Designing a minibinder for a JAB domain-containing protein

How can a small protein grip a surface that mixes greasy and charged groups? This site, on a JAB domain-containing protein from a Candidatus Rokubacteria bacterium, offers a helix carrying both aromatic and charged side chains, next to a loop rich in proline. A binder has to cover the nonpolar patches without stranding the polar groups among them.

The target sequence: MILTAEEISAIREHAEADYPRECCGVVLTNGVERRLMRFRNSQDEMHRRDPAKFPRDATRAYYVDGADQRKMYDLMDKGFELSVIYHSHPDTDAYFSPTDKDQAAPPPTREPVWPGITYVVLSVRKGCAAECAAFRWADATGDFVEVHRAPAGGSGRV

The starting binder, 74 residues long: REREKEYAKLIKLGPGVYLFVRIIERDGTYTFYIQYLVDDKFSLNGFQAYRTKSIEEMLEIIRAAKEEALREAQ

The two are predicted to dock like this:
Amino acid sequence: MILTAEEISAIREHAEADYPRECCGVVLTNGVERRLMRFRNSQDEMHRRDPAKFPRDATRAYYVDGADQRKMYDLMDKGFELSVIYHSHPDTDAYFSPTDKDQAAPPPTREPVWPGITYVVLSVRKGCAAECAAFRWADATGDFVEVHRAPAGGSGRV
Amino acid sequence: REREKEYAKLIKLGPGVYLFVRIIERDGTYTFYIQYLVDDKFSLNGFQAYRTKSIEEMLEIIRAAKEEALREAQ
């Protein structure tokens, strides 16, 4: 199990609420508790401040500000570990894009920053949460692979 | 995976200025990632990635990153 039913429901609500912008967030666990952190997507602010460095708006990218990242890292200092990073794709497929791969396994090394976590991508089509897919790093291929997919209108099990 | 050792630290450099460093060591090679967190208003989203077999080179890159984070805070 990658996500609980409650987490899946909350993430779908988050993706719909943010449409047509990408939503983003994480799940952390210490083995006893799970914490869902729903982040605000600050990409439009970054695009306005520096369009040369941030050429995409929030409909095609997401950005987690420093305060939210620090809160996540503070939980990790308290014994939580990153389990899931999720984001949404408005009006496109639930796939792990080249941009997603570059963030997760940055050049020039192209090795994962978080090798054991699961990335979840949720498609939101015309404002409604649709299919979602999960991806993990596979050492054998040196790439991210799809490990699970839930179709549109499914039970929500991931 | 038992052949890899992992280290991560959020380093506070000043009010609202942080550096997050993640280091993965395998067979004497260090792959490390640096992220600058500068004030709630600005963040360098994403990781700069490095690889070296030299602990000394790694520490120098981290030291330079701390100085850059402080400059970005001004």

All structures and binding effects here are computed estimates that only experiments could confirm.

The binder's strands face the target's helical stretch from G66 to D74 and its loop from P106 to P115, while a binder loop reaches target Y63. Each candidate makes one or two swaps in the binder and is compared with the running best, initially the starting design.

What happens with R22Y/F47L, in the second strand and a loop? Result: it comes out far behind in the prediction. Binder R22 hydrogen-bonds to the backbone of target V113, and both R22 and F47 rest against target V113 and W114. The candidate cannot be placed reliably on the target, and either swap could be responsible.

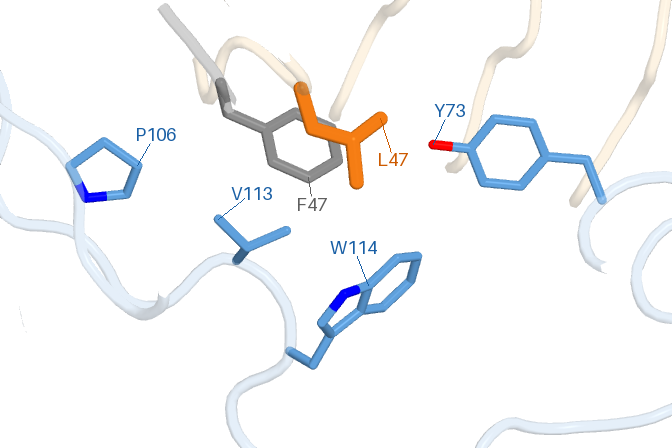
F47L near target Y73, P106, V113 and W114, with the old side chain gray, the new one orange and target residues blue. These views use one predicted model apiece and draw its polar contacts as dashes; the text counts only contacts that most of the models share.

How does Y33F/D39E, in the third strand and the loop after it, fare? Result: it comes out ahead in the prediction and becomes the running best. Position 33 gives up a hydrogen bond to the backbone of target E111 and contact with P106, and its ring now lies against target E111 and V113. Binder D39 only grazed target G66, whereas the longer E39 meets A67 and forms a salt bridge with R70. That extra reach may outweigh contacts lost at binder F42 and S43, though the two swaps cannot be credited separately.

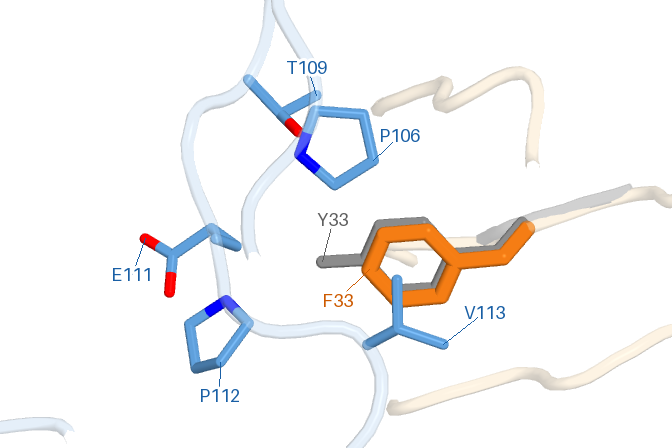
Y33F beside target P106, E111, P112 and V113.

Does T31V/L44S, in the third strand and a loop, help or hurt? Result: the prediction puts it ahead, and both swaps are carried forward. Binder V31 touches target E111 as threonine did, with a methyl in place of the hydroxyl. S44 only brushes target Y63 and Q69, and the backbone hydrogen bonds from positions 44 and 45 to Y63 disappear. Meanwhile, binder F33 gains contact with target P112, and F42 with target R49. Better seating of these neighbours is one possible explanation.

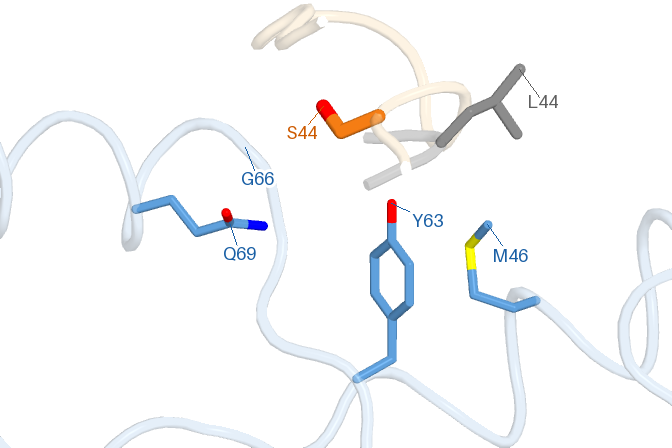
L44S with target M46, Y63, G66 and Q69.

What about R26Q/F47I, in the second strand and a loop? Result: this candidate comes out far behind in the prediction. Neutral Q26 loses the arginine's salt bridge to target E111, and I47 hardly reaches target V113, where phenylalanine sat. Binder R22 also lets go of V113, and V31 of E111. New hydrogen bonds from binder Q48 to target P107 and T109 apparently cannot compensate.

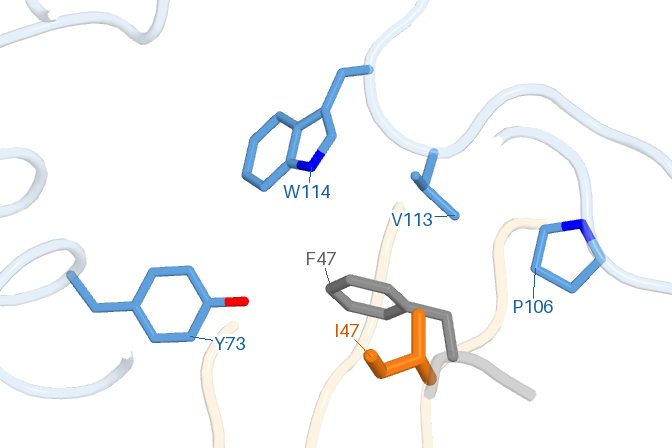
F47I with target Y73, P106, V113 and W114.

What does A8N do in the first strand? Result: it comes out ahead in the prediction and joins the running best. Alanine made no lasting contact, and asparagine just skims target W114. The gain belongs to this swap, but so light a touch does little to explain it.

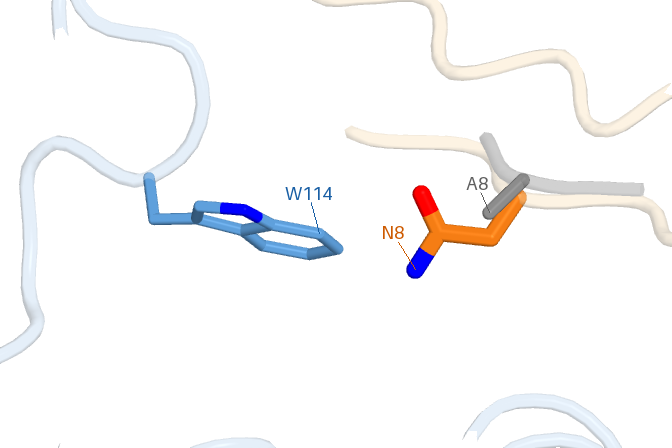
A8N near target W114.

How does Q35K, in the third strand, compare? Result: it comes out about level in the prediction, so the running best stays. Lysine hydrogen-bonds to target Q69 and Y73 just as glutamine does, and binder N45 picks up contact with target F54. A long hydrogen-bond donor seems to serve here, charged or not.

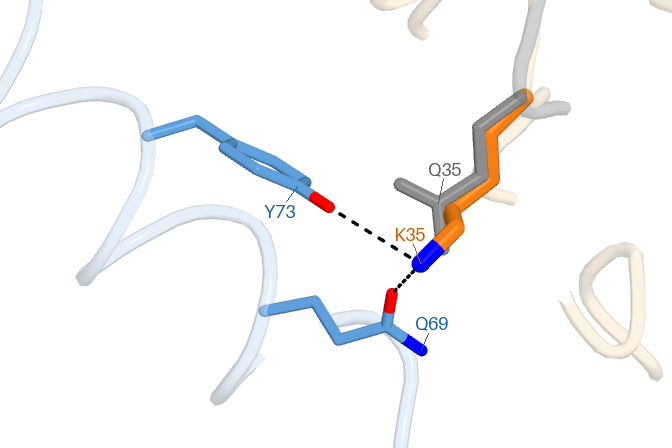
Q35K with target Q69 and Y73.

What follows from R22Q/F33L, in neighbouring strands? Result: the prediction leaves it far behind. In the running best, binder R22 holds target V113 and W114, while F33 covers E111, P112 and V113. With both side chains made smaller, no dependable binding arrangement emerges, perhaps because two supports of the same target loop change together.

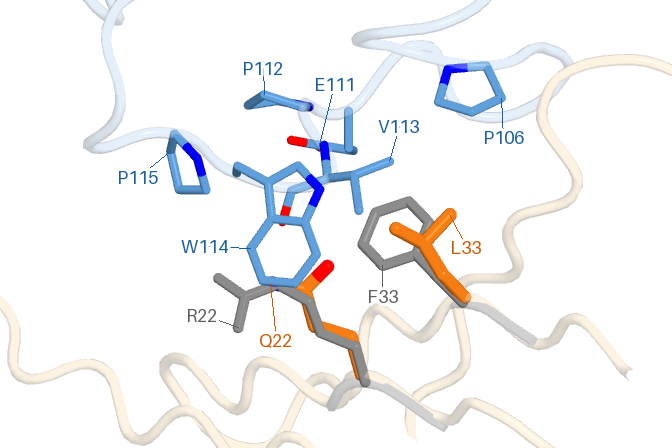
R22Q/F33L, overlaid on the earlier design's pose, with target E111, P112, V113 and W114.

And if Q35K is paired with the loop swap F42A? Result: the prediction is essentially unchanged, and neither swap is kept. Binder K35 again bonds to target Q69 and Y73. F42 by now only grazes target Y63, and alanine lightly touches target M46 and Y63, so the ring appears dispensable.

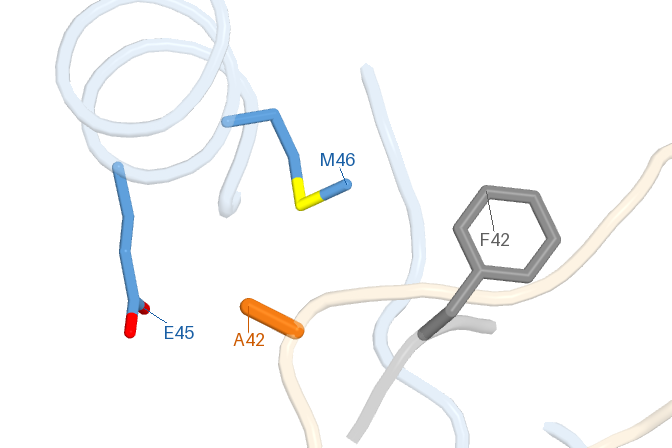
F42A near target E45 and M46, with the old binder overlaid on the new pose.

Where does L10N/F42A land, with its first swap in the first strand? Result: it comes out behind in the prediction. Binder L10 sits against target Y73, but polar N10 only skims Y73, D74 and D77. A42 gains a backbone hydrogen bond to target K53, while binder E39 loses contact with target A67. Since F42A was tolerated alongside Q35K, losing leucine's nonpolar contact is the likelier cause.

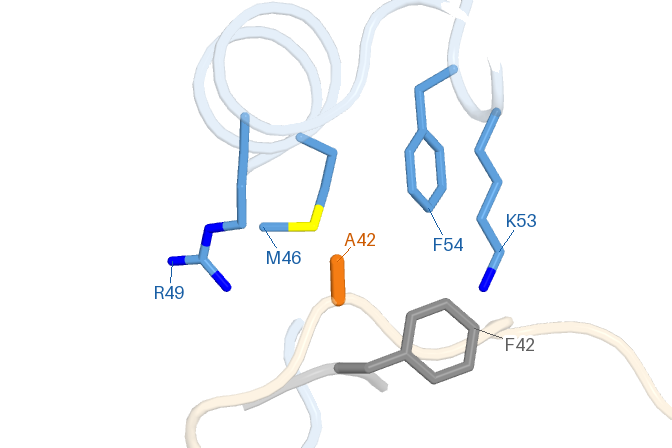
F42A with target M46, R49, K53 and F54.

How do two first-strand swaps, N8Y/L10I, fare? Result: together they come out far behind in the prediction. Binder Y8 trades a light touch on target W114 for contact with M76 and a hydrogen bond to its backbone, and I10 still meets target Y73. Binder F47 and A49 gain contacts too, though F33 loses target P112. The contacts do not account for so large a drop.

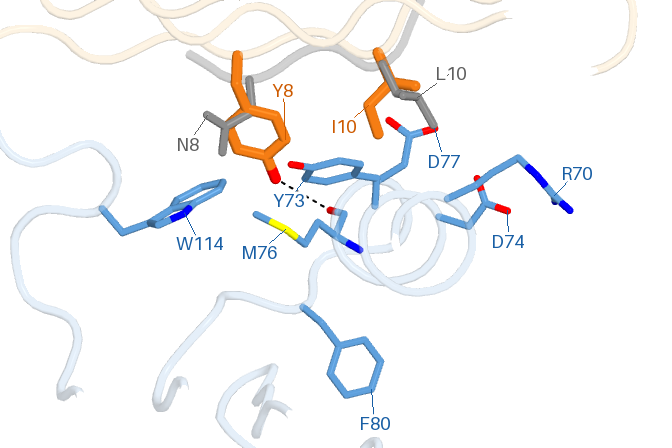
N8Y/L10I with target Y73, M76 and W114.

What does F20L/F33L do in the second and third strands? Result: it too falls far behind in the prediction. Binder F20 spans target Y73 and W114, and F33 lies along target E111 to V113. The double leucine version finds no convincing position on the target. Leucine is nonpolar too, so the size or flatness of one or both rings may matter.

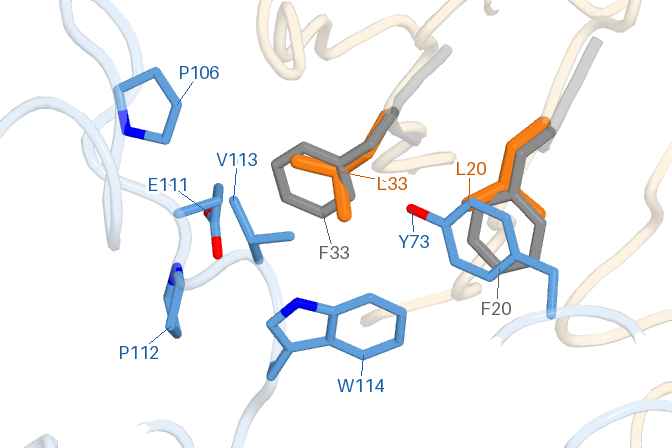
F20L/F33L with target Y73, E111, P112, V113 and W114.

What if F33L is combined with the loop swap S43A? Result: the pair comes out far behind in the prediction. Binder L33 keeps target V113 but loses E111 and P112, and binder R51 no longer rests on target T109. A43 retains the backbone hydrogen bond to target Y63 but loses the one made by serine's hydroxyl. Every candidate containing F33L has fallen far back, which casts suspicion on that swap without isolating it.

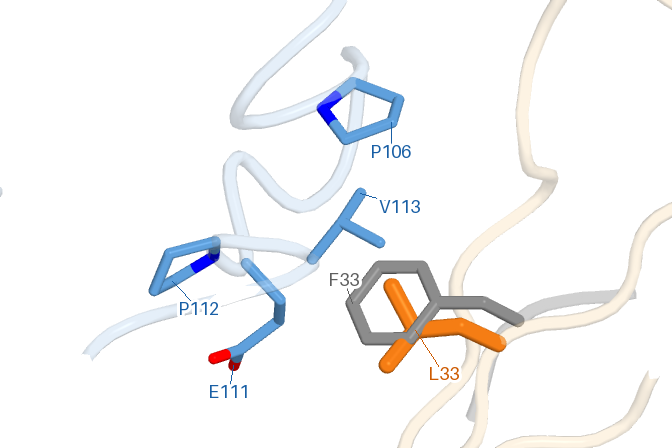
F33L with target P106, E111, P112 and V113.

How about L10M/L37R, in the first and third strands? Result: in the prediction it lands far behind. Both binder leucines touch target Y73, and L37 also lies against G66, Q69 and R70. The candidate yields no trustworthy complex. An arginine beside target R70 could bring charge repulsion, although the methionine may contribute as well.

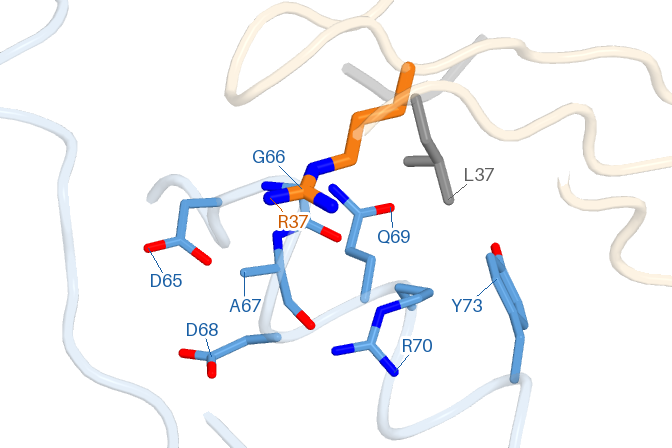
L37R, overlaid on the earlier design's pose, with target G66, Q69, R70 and Y73.

What does F33P do by itself? Result: it comes out far behind in the prediction. Of phenylalanine's three target partners, proline keeps only V113. Binder R22 loses V113 and binder V31 loses target E111, despite new contacts from N45, F47 and Q48. Proline lacks both the aromatic ring and the backbone NH used in strand pairing, so it may disturb the sheet as well as the interface.

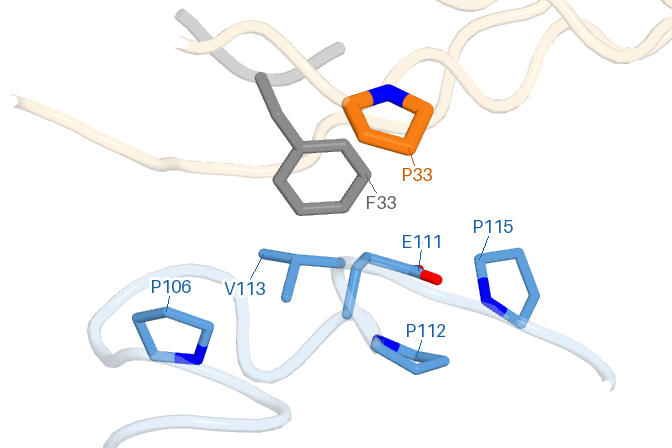
F33P with target P106, E111, P112 and V113.

Do the loop swaps R1M/N45S shift the balance? Result: the prediction has them roughly level, and the running best stands. Neither binder position holds a lasting contact with the target before or after. Binder R51 loses a hydrogen bond to the backbone of target T109, with no evident net cost.

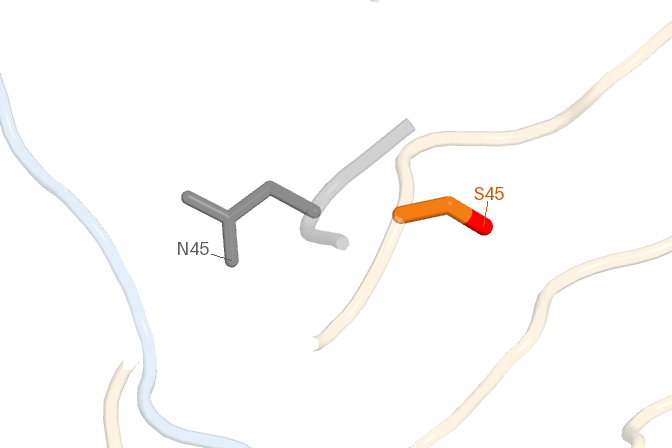
N45S, with the old binder overlaid on the new pose and no target residue close enough to draw.

What happens with F42G in the binder's loop? Result: it comes out about even in the prediction and is not kept. Phenylalanine's faint touch on target Y63 gives way to equally faint ones on M46, Y63, D65 and G66. Binder K41 gains a backbone hydrogen bond to target R49, and binder A49 meets target P106. Again, position 42 seems to need no ring.

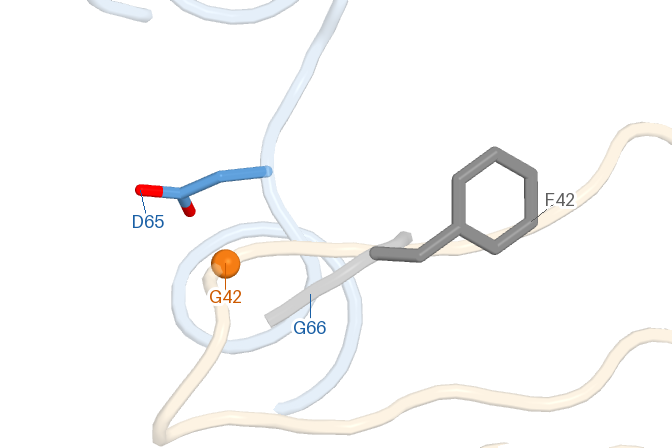
F42G near target D65 and G66, with the old binder overlaid on the new pose.

How does R1K/L10E, at the chain's start and in the first strand, compare? Result: it comes out far behind in the prediction. Binder R1 has no lasting target contact, whereas L10 rests on target Y73, and the candidate has no reliable placement. Position 1 tolerated methionine, so glutamate is the likelier cause: it replaces a nonpolar contact with a negative charge near target D74.

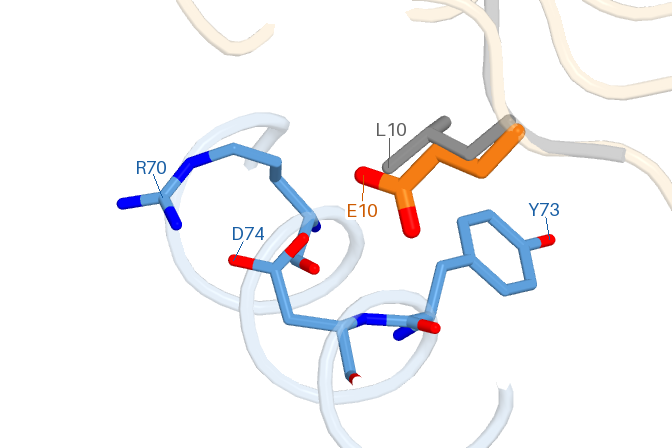
L10E, overlaid on the earlier design's pose, with target R70, Y73 and D74.

The overall best carries A8N/T31V/Y33F/D39E/L44S. It comes out far ahead of the start in the prediction, and its interface is modelled with confidence.

Its sequence: REREKEYNKLIKLGPGVYLFVRIIERDGTYVFFIQYLVEDKFSSNGFQAYRTKSIEEMLEIIRAAKEEALREAQ

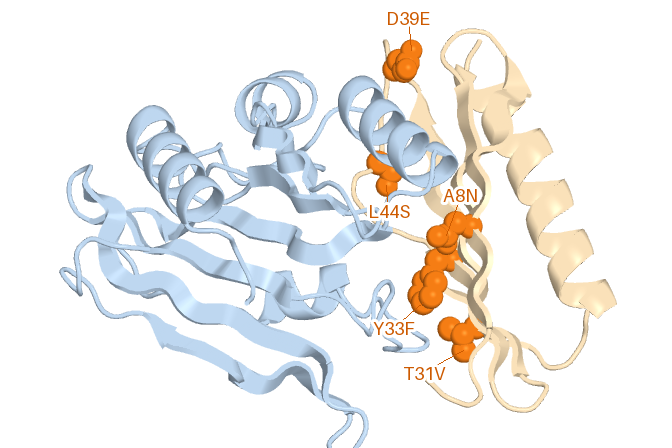
The final complex, with the target pale blue, the binder pale orange and side chains that differ from the start as orange spheres.

So what does this target want? On its helix, the predictions favor nonpolar cover for Y73 from binder L10, F20 and L37, a long donor at binder position 35 for target Q69 and Y73, and binder E39 paired with target R70. Along its proline-rich loop, they favor aromatic rings at binder positions 20, 33 and 47 against target V113 or W114, binder R22 bonding to the V113 backbone, and binder R26 and R51 pairing with target E111. Binder S43 ties down target Y63. N8, V31 and S44 belong to the favored design for less clear reasons, while positions 1, 42 and 45 appear tolerant.

The predictions argue against proline at binder position 33. With less certainty, because those swaps came in pairs, they also disfavor trading the three rings for aliphatic side chains, replacing R22 or R26, putting a positive charge at 37, or exchanging L10, even for another nonpolar residue.